# Nanobody variants against CysO-cysteine peptidase

The target is bacterial CysO-cysteine peptidase: MLTIRADLVEAMVAHARADHPDEACGVLAGPEGSDRPERYIPMVNAERSPTFYRFDSGEQLKVWRAMEDADEAPVVIYHSHTGTEAYPSRTDIALASEPDAHYVLISTRDPDEHEIRSYRIADGVVTEEPVTIVEQY

The starting nanobody, numbered sequentially along its chain: QLQLVESGGGLVQAGGSMRLSCAASGTLDIITIGWHRQAPGKQRELVAKIFDDIPKYDDSVKGRFTISRDNTKNTVYLQMNSLKVEDTAVYYCAAFTFGGRYREYWGQGTQVTVSS

This is the structural model for those sequences.
Amino acid sequence: MLTIRADLVEAMVAHARADHPDEACGVLAGPEGSDRPERYIPMVNAERSPTFYRFDSGEQLKVWRAMEDADEAPVVIYHSHTGTEAYPSRTDIALASEPDAHYVLISTRDPDEHEIRSYRIADGVVTEEPVTIVEQY
Amino acid sequence: QLQLVESGGGLVQAGGSMRLSCAASGTLDIITIGWHRQAPGKQRELVAKIFDDIPKYDDSVKGRFTISRDNTKNTVYLQMNSLKVEDTAVYYCAAFTFGGRYREYWGQGTQVTVSS
Repeated sequence: MLTIRADLVEAMVAHARADHPDEACGVLAGPEGSDRPERYIPMVNAERSPTFYRFDSGEQLKVWRAMEDADEAPVVIYHSHTGTEAYPSRTDIALASEPDAHYVLISTRDPDEHEIRSYRIADGVVTEEPVTIVEQY
Repeated sequence: QLQLVESGGGLVQAGGSMRLSCAASGTLDIITIGWHRQAPGKQRELVAKIFDDIPKYDDSVKGRFTISRDNTKNTVYLQMNSLKVEDTAVYYCAAFTFGGRYREYWGQGTQVTVSS
């Protein structure tokens, strides 16, 4: 189960809408060992593509170092799909490298209604989990 | 679906008060409901919102505006006191719902004009 603050959901959706028709991506950081995302970190899609995303290597390194220095971990890794449902592609699954993270997908194919789903991805196995939105932890 | 209808806007002198109402109709589970405003030539900005009976305010209106909810009437109110000319804007009621799908619902807006 992913328990997530409403302001973080709003931030991810705003980012996904702003980058449409390109895929948006980013991270929600939280304290090391916590399962609760706290800090919104939008990132640049290095592909600038409606069908694929990739973190810029320099930005990714900087963001991961900053999280480590602050005793944080990537609790959520999110990206958007602009023409398909909120389900990870084969490429998304193959490239998933954070088995302890919640992989959140946001579909912007409908401009007025955004499917949001959360997954665990470990060893190529995708498991969907419920999303519960709260105001505060 | 959810429908939002604003009322209560109009012309008021600086230092005056005004109360906006937003009637919500529908059977959807509302996560957040509140007020945004858009002044001419500016971006729409949050004024106040309620999540689960907890209000939040933009700093520019803290202490002057009060948001409240009457769950028996599905109505949200914005009490605006000590109004300033810079509060002049179209005020929109907005609600966000979630049930695996994030949706935004917006009213048509009500004009608030504060004259000096």

All structures and binding outcomes here are predicted rather than measured.

## Step 1: positions 51 and 102

The binder takes F to N at position 51, in CDR2, and Y to M at 102, in CDR3. F51 rests on target A6, I133, V134 and E135, while Y102 covers target V9, V13, H114 and I116 and pairs backbones with H114.

Predicted affinity falls, so the starting design remains the parent sequence. No reliable pose emerges, but losing both rings probably leaves hydrophobic surface poorly covered.

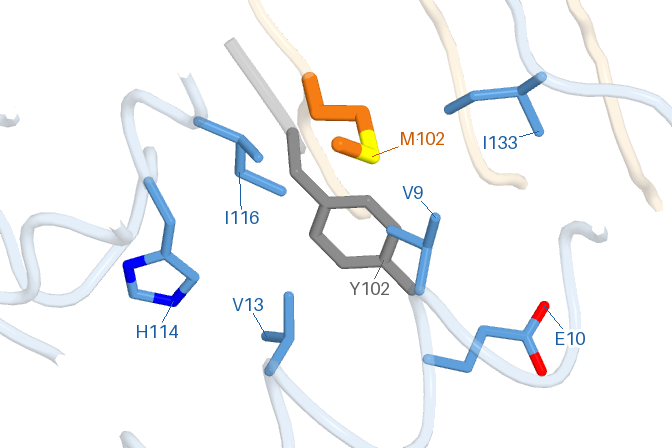
Y (gray) to M (orange) at 102, overlaid on the parent pose, with target V9, V13, H114 and I116 (blue). Only one of the repeated predictions is pictured each time, with dashes for its possible hydrogen bonds; the description keeps to bonds found in a majority of the models.

## Step 2: positions 100 and 104

The substitutions are G to S at position 100 and E to Y at 104. G100 hydrogen-bonds to target I116, backbone to backbone, and E104 forms a salt bridge with target R17.

The variant ranks worse and cannot be placed with confidence. Tyrosine lacks the charge to pair with R17, a plausible cost, though serine may contribute.

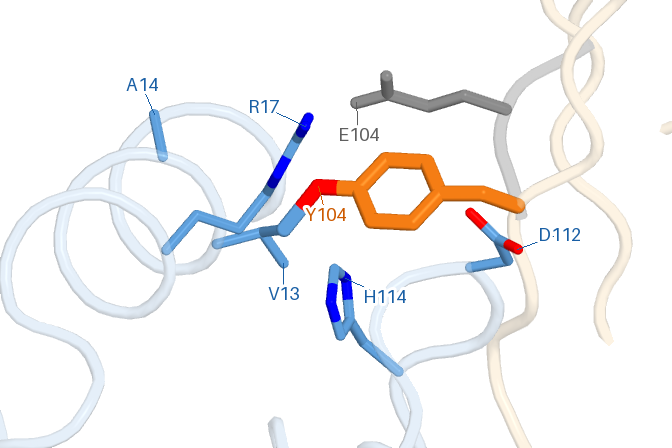
E to Y at 104, with target V13, R17 and H114.

## Step 3: positions 31, 51, 56 and 101

This step combines I to L at position 31, F to L at 51, K to R at 56 and R to I at 101. In CDR1, I31 grazes target A6 and I133. In CDR2, F51 covers target A6 and I133 through E135, and K56 only brushes E135. R101 leans on target E113.

The modelled interaction gets stronger, and all four substitutions enter the parent sequence. L31 settles against target I133, R56 makes a salt bridge with target E135, and binder I54 reaches target Q136. I101 retains target E113, while L51 keeps only target V134 and E135. The new charge pair and packing may outweigh the lost ring.

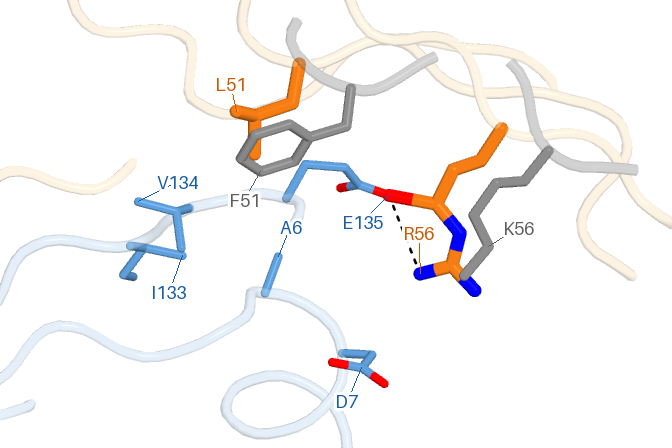
F to L at 51 and K to R at 56, with target A6, I133, V134 and E135.

## Step 4: position 56

R to Y at position 56 replaces the arginine paired with target E135.

Computed binding goes down sharply, leaving no dependable pose. Since this substitution comes alone, it suggests that the glutamate is much better served by a flexible cation than by a neutral ring.

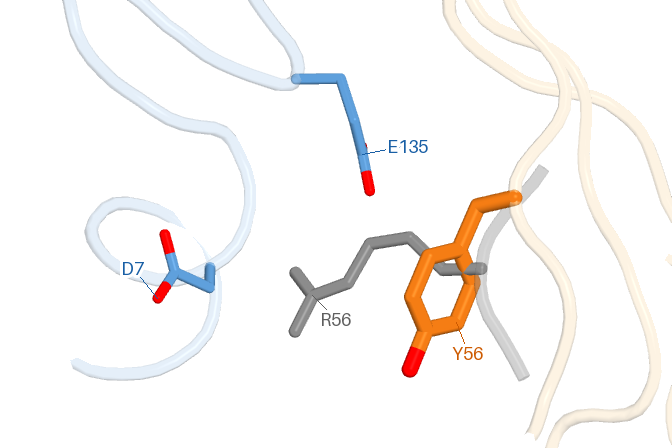
R to Y at 56, with target D7 and E135.

## Step 5: position 99

G to N at position 99 alters a CDR3 residue with no persistent target contact.

Predicted affinity rises, and N99 is carried forward. Asparagine makes no lasting contact either, so the interface does not explain the gain. An effect on loop shape is possible.

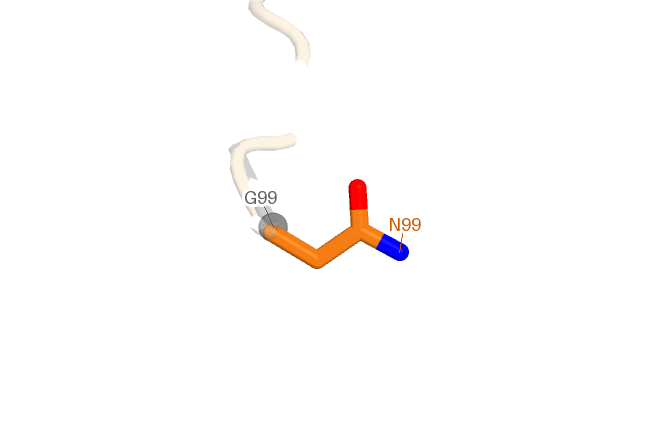
G to N at 99, with no target residue close enough to draw.

## Step 6: positions 51 and 54

CDR2 takes L to I at position 51 and I to Y at 54. L51 touches target V134 and E135, and I54 lies against target E135 and Q136.

The pair ranks worse. I51 retains only target E135, although Y54 touches and hydrogen-bonds to target Q136 and binder E104 adds packing against target R17. Reduced coverage of the target's V134 and E135 may outweigh those gains.

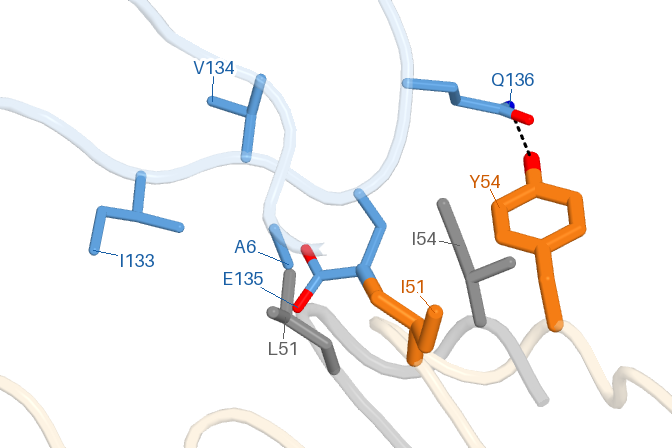
L to I at 51 and I to Y at 54, with target V134, E135 and Q136.

## Step 7: positions 56 and 102

R to F at position 56 accompanies Y to R at 102. R56 pairs with target E135, and Y102 sits on the patch around target V9, V13 and I116.

The modelled interaction gets much weaker, and the pose is uncertain. Both substitutions look mismatched: phenylalanine cannot form a salt bridge, and arginine would bring charge onto a greasy surface.

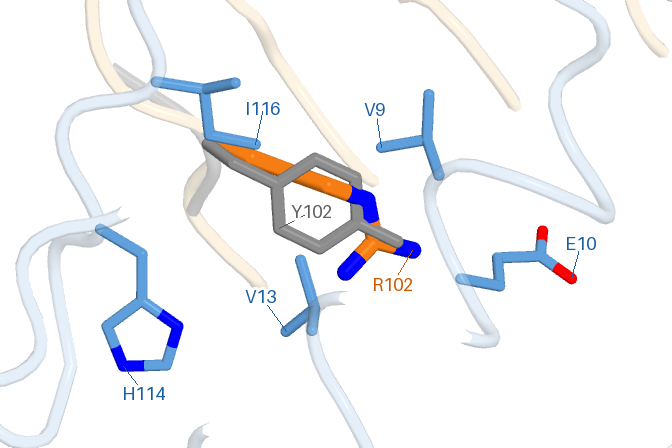
Y to R at 102, overlaid on the parent pose, with target V9, V13 and I116.

## Step 8: position 100

G to R at position 100 adds a long side chain where the binder's backbone bonds to target I116.

Predicted affinity is essentially unchanged, so the parent sequence keeps glycine. R100 preserves the backbone bond and forms a salt bridge with target E128, but also approaches target R117. Attraction and repulsion may roughly cancel.

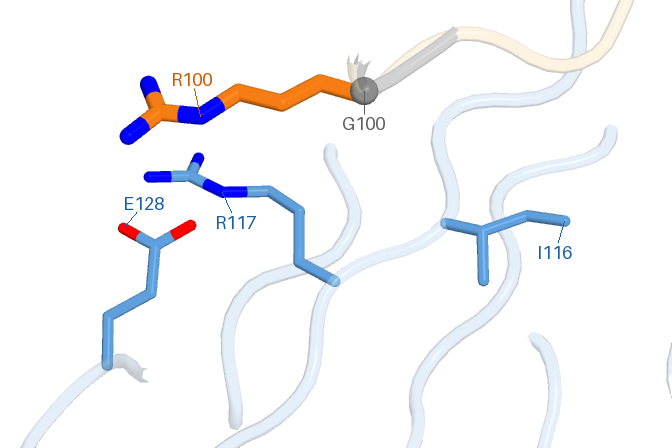
G to R at 100, with target I116, R117 and E128.

## Step 9: positions 51 and 100

Next come L to M at position 51 and G to V at 100. L51 contacts target V134 and E135, while G100 supplies the backbone bond to target I116.

Computed binding goes up, and both join the parent sequence. M51 adds target A6 and I133, perhaps because its unbranched chain follows the surface more easily. V100 keeps the bond and rests against target R117, while binder Y102 loses its packing against target H114. Neither substitution can take sole credit.

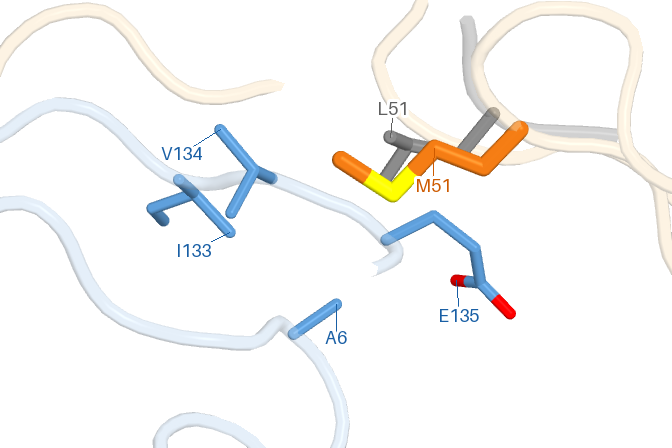
L to M at 51, with target A6, I133, V134 and E135.

## Step 10: positions 49, 54, 56 and 100

The substitutions are K to A at position 49, I to D at 54, R to N at 56 and V to I at 100. K49 and R56 pair with target E10 and E135, respectively. I54 touches target E135 and Q136, and V100 meets target I116 and R117.

Predicted affinity falls steeply, with no trustworthy pose. Removing two cations and adding a carboxylate probably leaves CDR2 ill suited to this acidic surface.

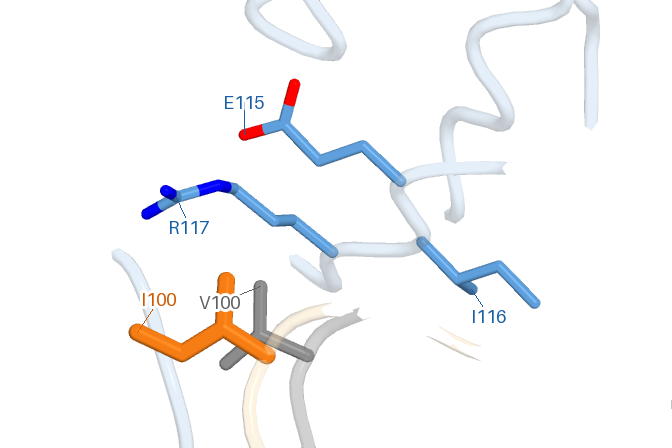
V to I at 100, with target E115, I116 and R117.

## Step 11: positions 51 and 100

M to F at position 51 comes with V to R at 100. M51 spans target A6 and I133 through E135, and V100 contacts target I116 and R117.

This ranks worse. F51 holds only target V134 and E135, and R100 again pairs with target E128 near R117. Binder Y102 regains packing against target H114, but binder I54 loses its contacts and K49 switches from target E10 to E135. The rigid ring may be displacing CDR2.

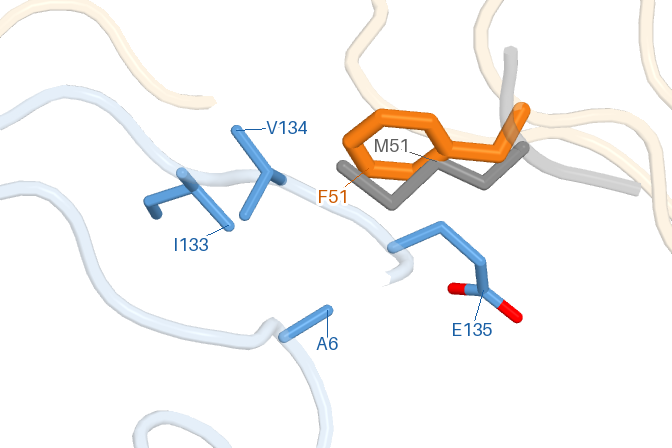
M to F at 51, with target A6, I133, V134 and E135.

## Step 12: positions 31, 51, 100 and 101

M to F at position 51 and V to R at 100 recur, alongside L to I at 31 and I to R at 101. L31 and M51 share target I133, V100 lies against target R117, and I101 touches target E113 and E115.

Computed binding goes down a long way. I31 and F51 still reach target I133, but R100 and R101 approach target R117 and R109, respectively, without compensating salt bridges. Binder K49 loses target E10, and binder I54 loses its packing. Repulsion probably compounds a loosened CDR2.

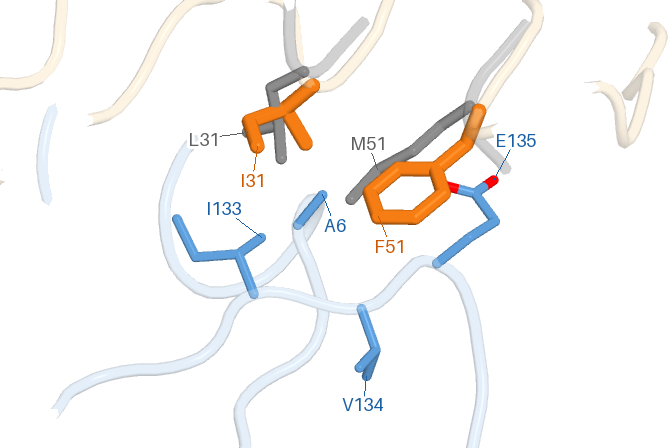
M to F at 51 and L to I at 31, with target A6, I133, V134 and E135.

## Step 13: positions 49 and 102

Here the binder takes K to Q at position 49 and Y to F at 102. K49 pairs with target E10, while Y102 covers target V9, V13 and I116 and bonds to the H114 backbone.

The modelled interaction gets weaker. F102 preserves those contacts, and Q49 hydrogen-bonds to target E10, which also gains a salt bridge from binder R56 and packing from binder F96. The lost lysine charge is a reasonable suspect, though the missing hydroxyl could matter too.

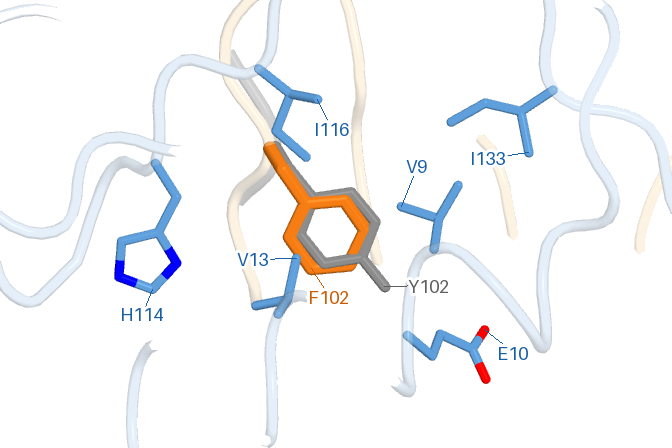
Y to F at 102, with target V9, V13, H114 and I116.

## Step 14: positions 51, 52, 100 and 101

This step makes M to F at position 51, D to N at 52, V to R at 100 and I to T at 101. M51 covers target A6 and I133 through E135, and D52 skims target V134 and E135. V100 and I101 lie along target E113 and E115 through R117.

Predicted affinity falls. F51 misses target A6 and I133, T101 misses target E115, and binder N52 and I54 have no steady contacts. R100 again meets target E128 and R117. Thinner packing is a likely cause.

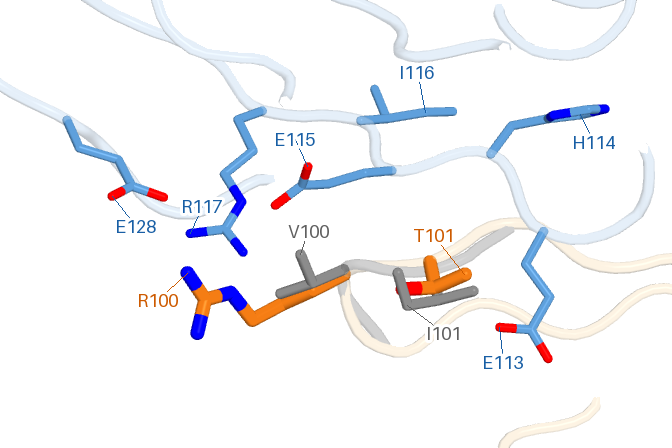
V to R at 100 and I to T at 101, with target E113, E115, R117 and E128.

## Step 15: position 51

M to K at position 51 exchanges the side chain lying across target A6, I133, V134 and E135.

The variant ranks far worse and has no convincing pose. Lysine is similarly long and flexible, so the likely problem is burying its charge on a mostly nonpolar patch.

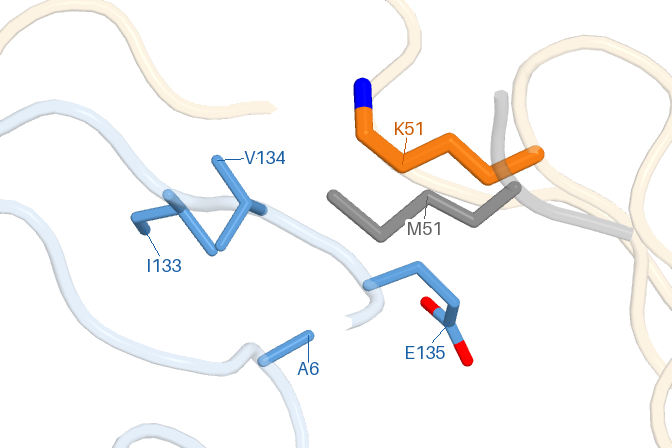
M to K at 51, with target A6, I133, V134 and E135.

## Step 16: positions 96 and 100

CDR3 takes F to I at position 96 and V to G at 100. F96 has no stable target contact, while V100 bonds to target I116 and touches target R117.

Computed binding goes up substantially, and both substitutions are kept. I96 also lacks a steady contact, and G100 retains just the backbone bond, so contacts do not account for the gain. The loop may adopt its bound shape more easily.

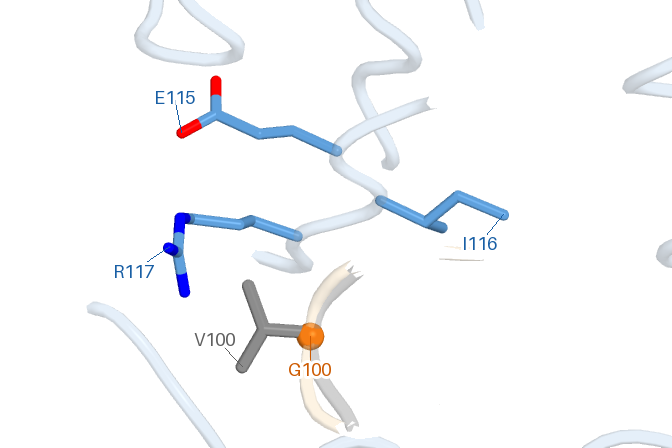
V to G at 100, with target E115, I116 and R117.

## What the predictions favor

Step 16 gives the best design, which has a confidently modelled interface and ranks far better than the start: QLQLVESGGGLVQAGGSMRLSCAASGTLDILTIGWHRQAPGKQRELVAKIMDDIPRYDDSVKGRFTISRDNTKNTVYLQMNSLKVEDTAVYYCAAITFNGIYREYWGQGTQVTVSS

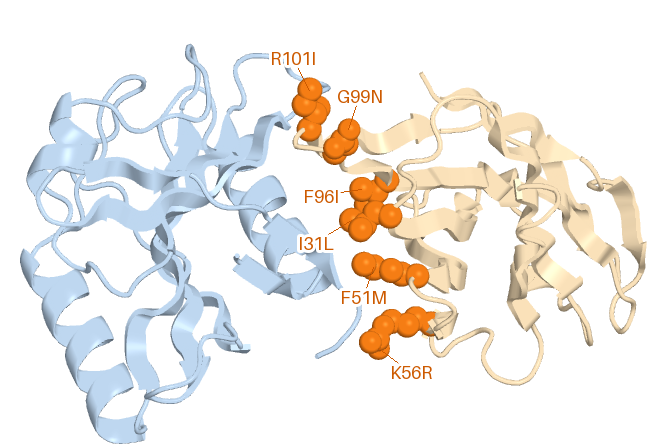
The final complex, with the target pale blue, the binder pale orange and side chains differing from the start as orange spheres.

The predictions favor hydrophobic coverage flanked by complementary charges. In CDR3, aromatic Y102 covers target V9, V13 and I116, while F98, never varied, covers target I116, V131 and I133. The backbones of G100 and Y102 pair with target I116 and H114. I101 and R103 meet target E113, the latter through a salt bridge, and E104 pairs with target R17. N99 and I96, the latter tested only alongside G100, are favored without steady contacts.

Along target I133 to Q136, the models prefer nonpolar L31, M51 and I54, with R56 pairing with target E135 and D52 bonding to its backbone. Binder K49 seems worth keeping, although its salt bridge to target E10 is not among the final contacts.

The predictions argue against charge at binder position 51 and against giving up the cation at 56. Less directly, since these changes come in combinations, they disfavor phenylalanine in place of M51, losing the ring at 102 or the acid at 104, and placing arginines at both 100 and 101.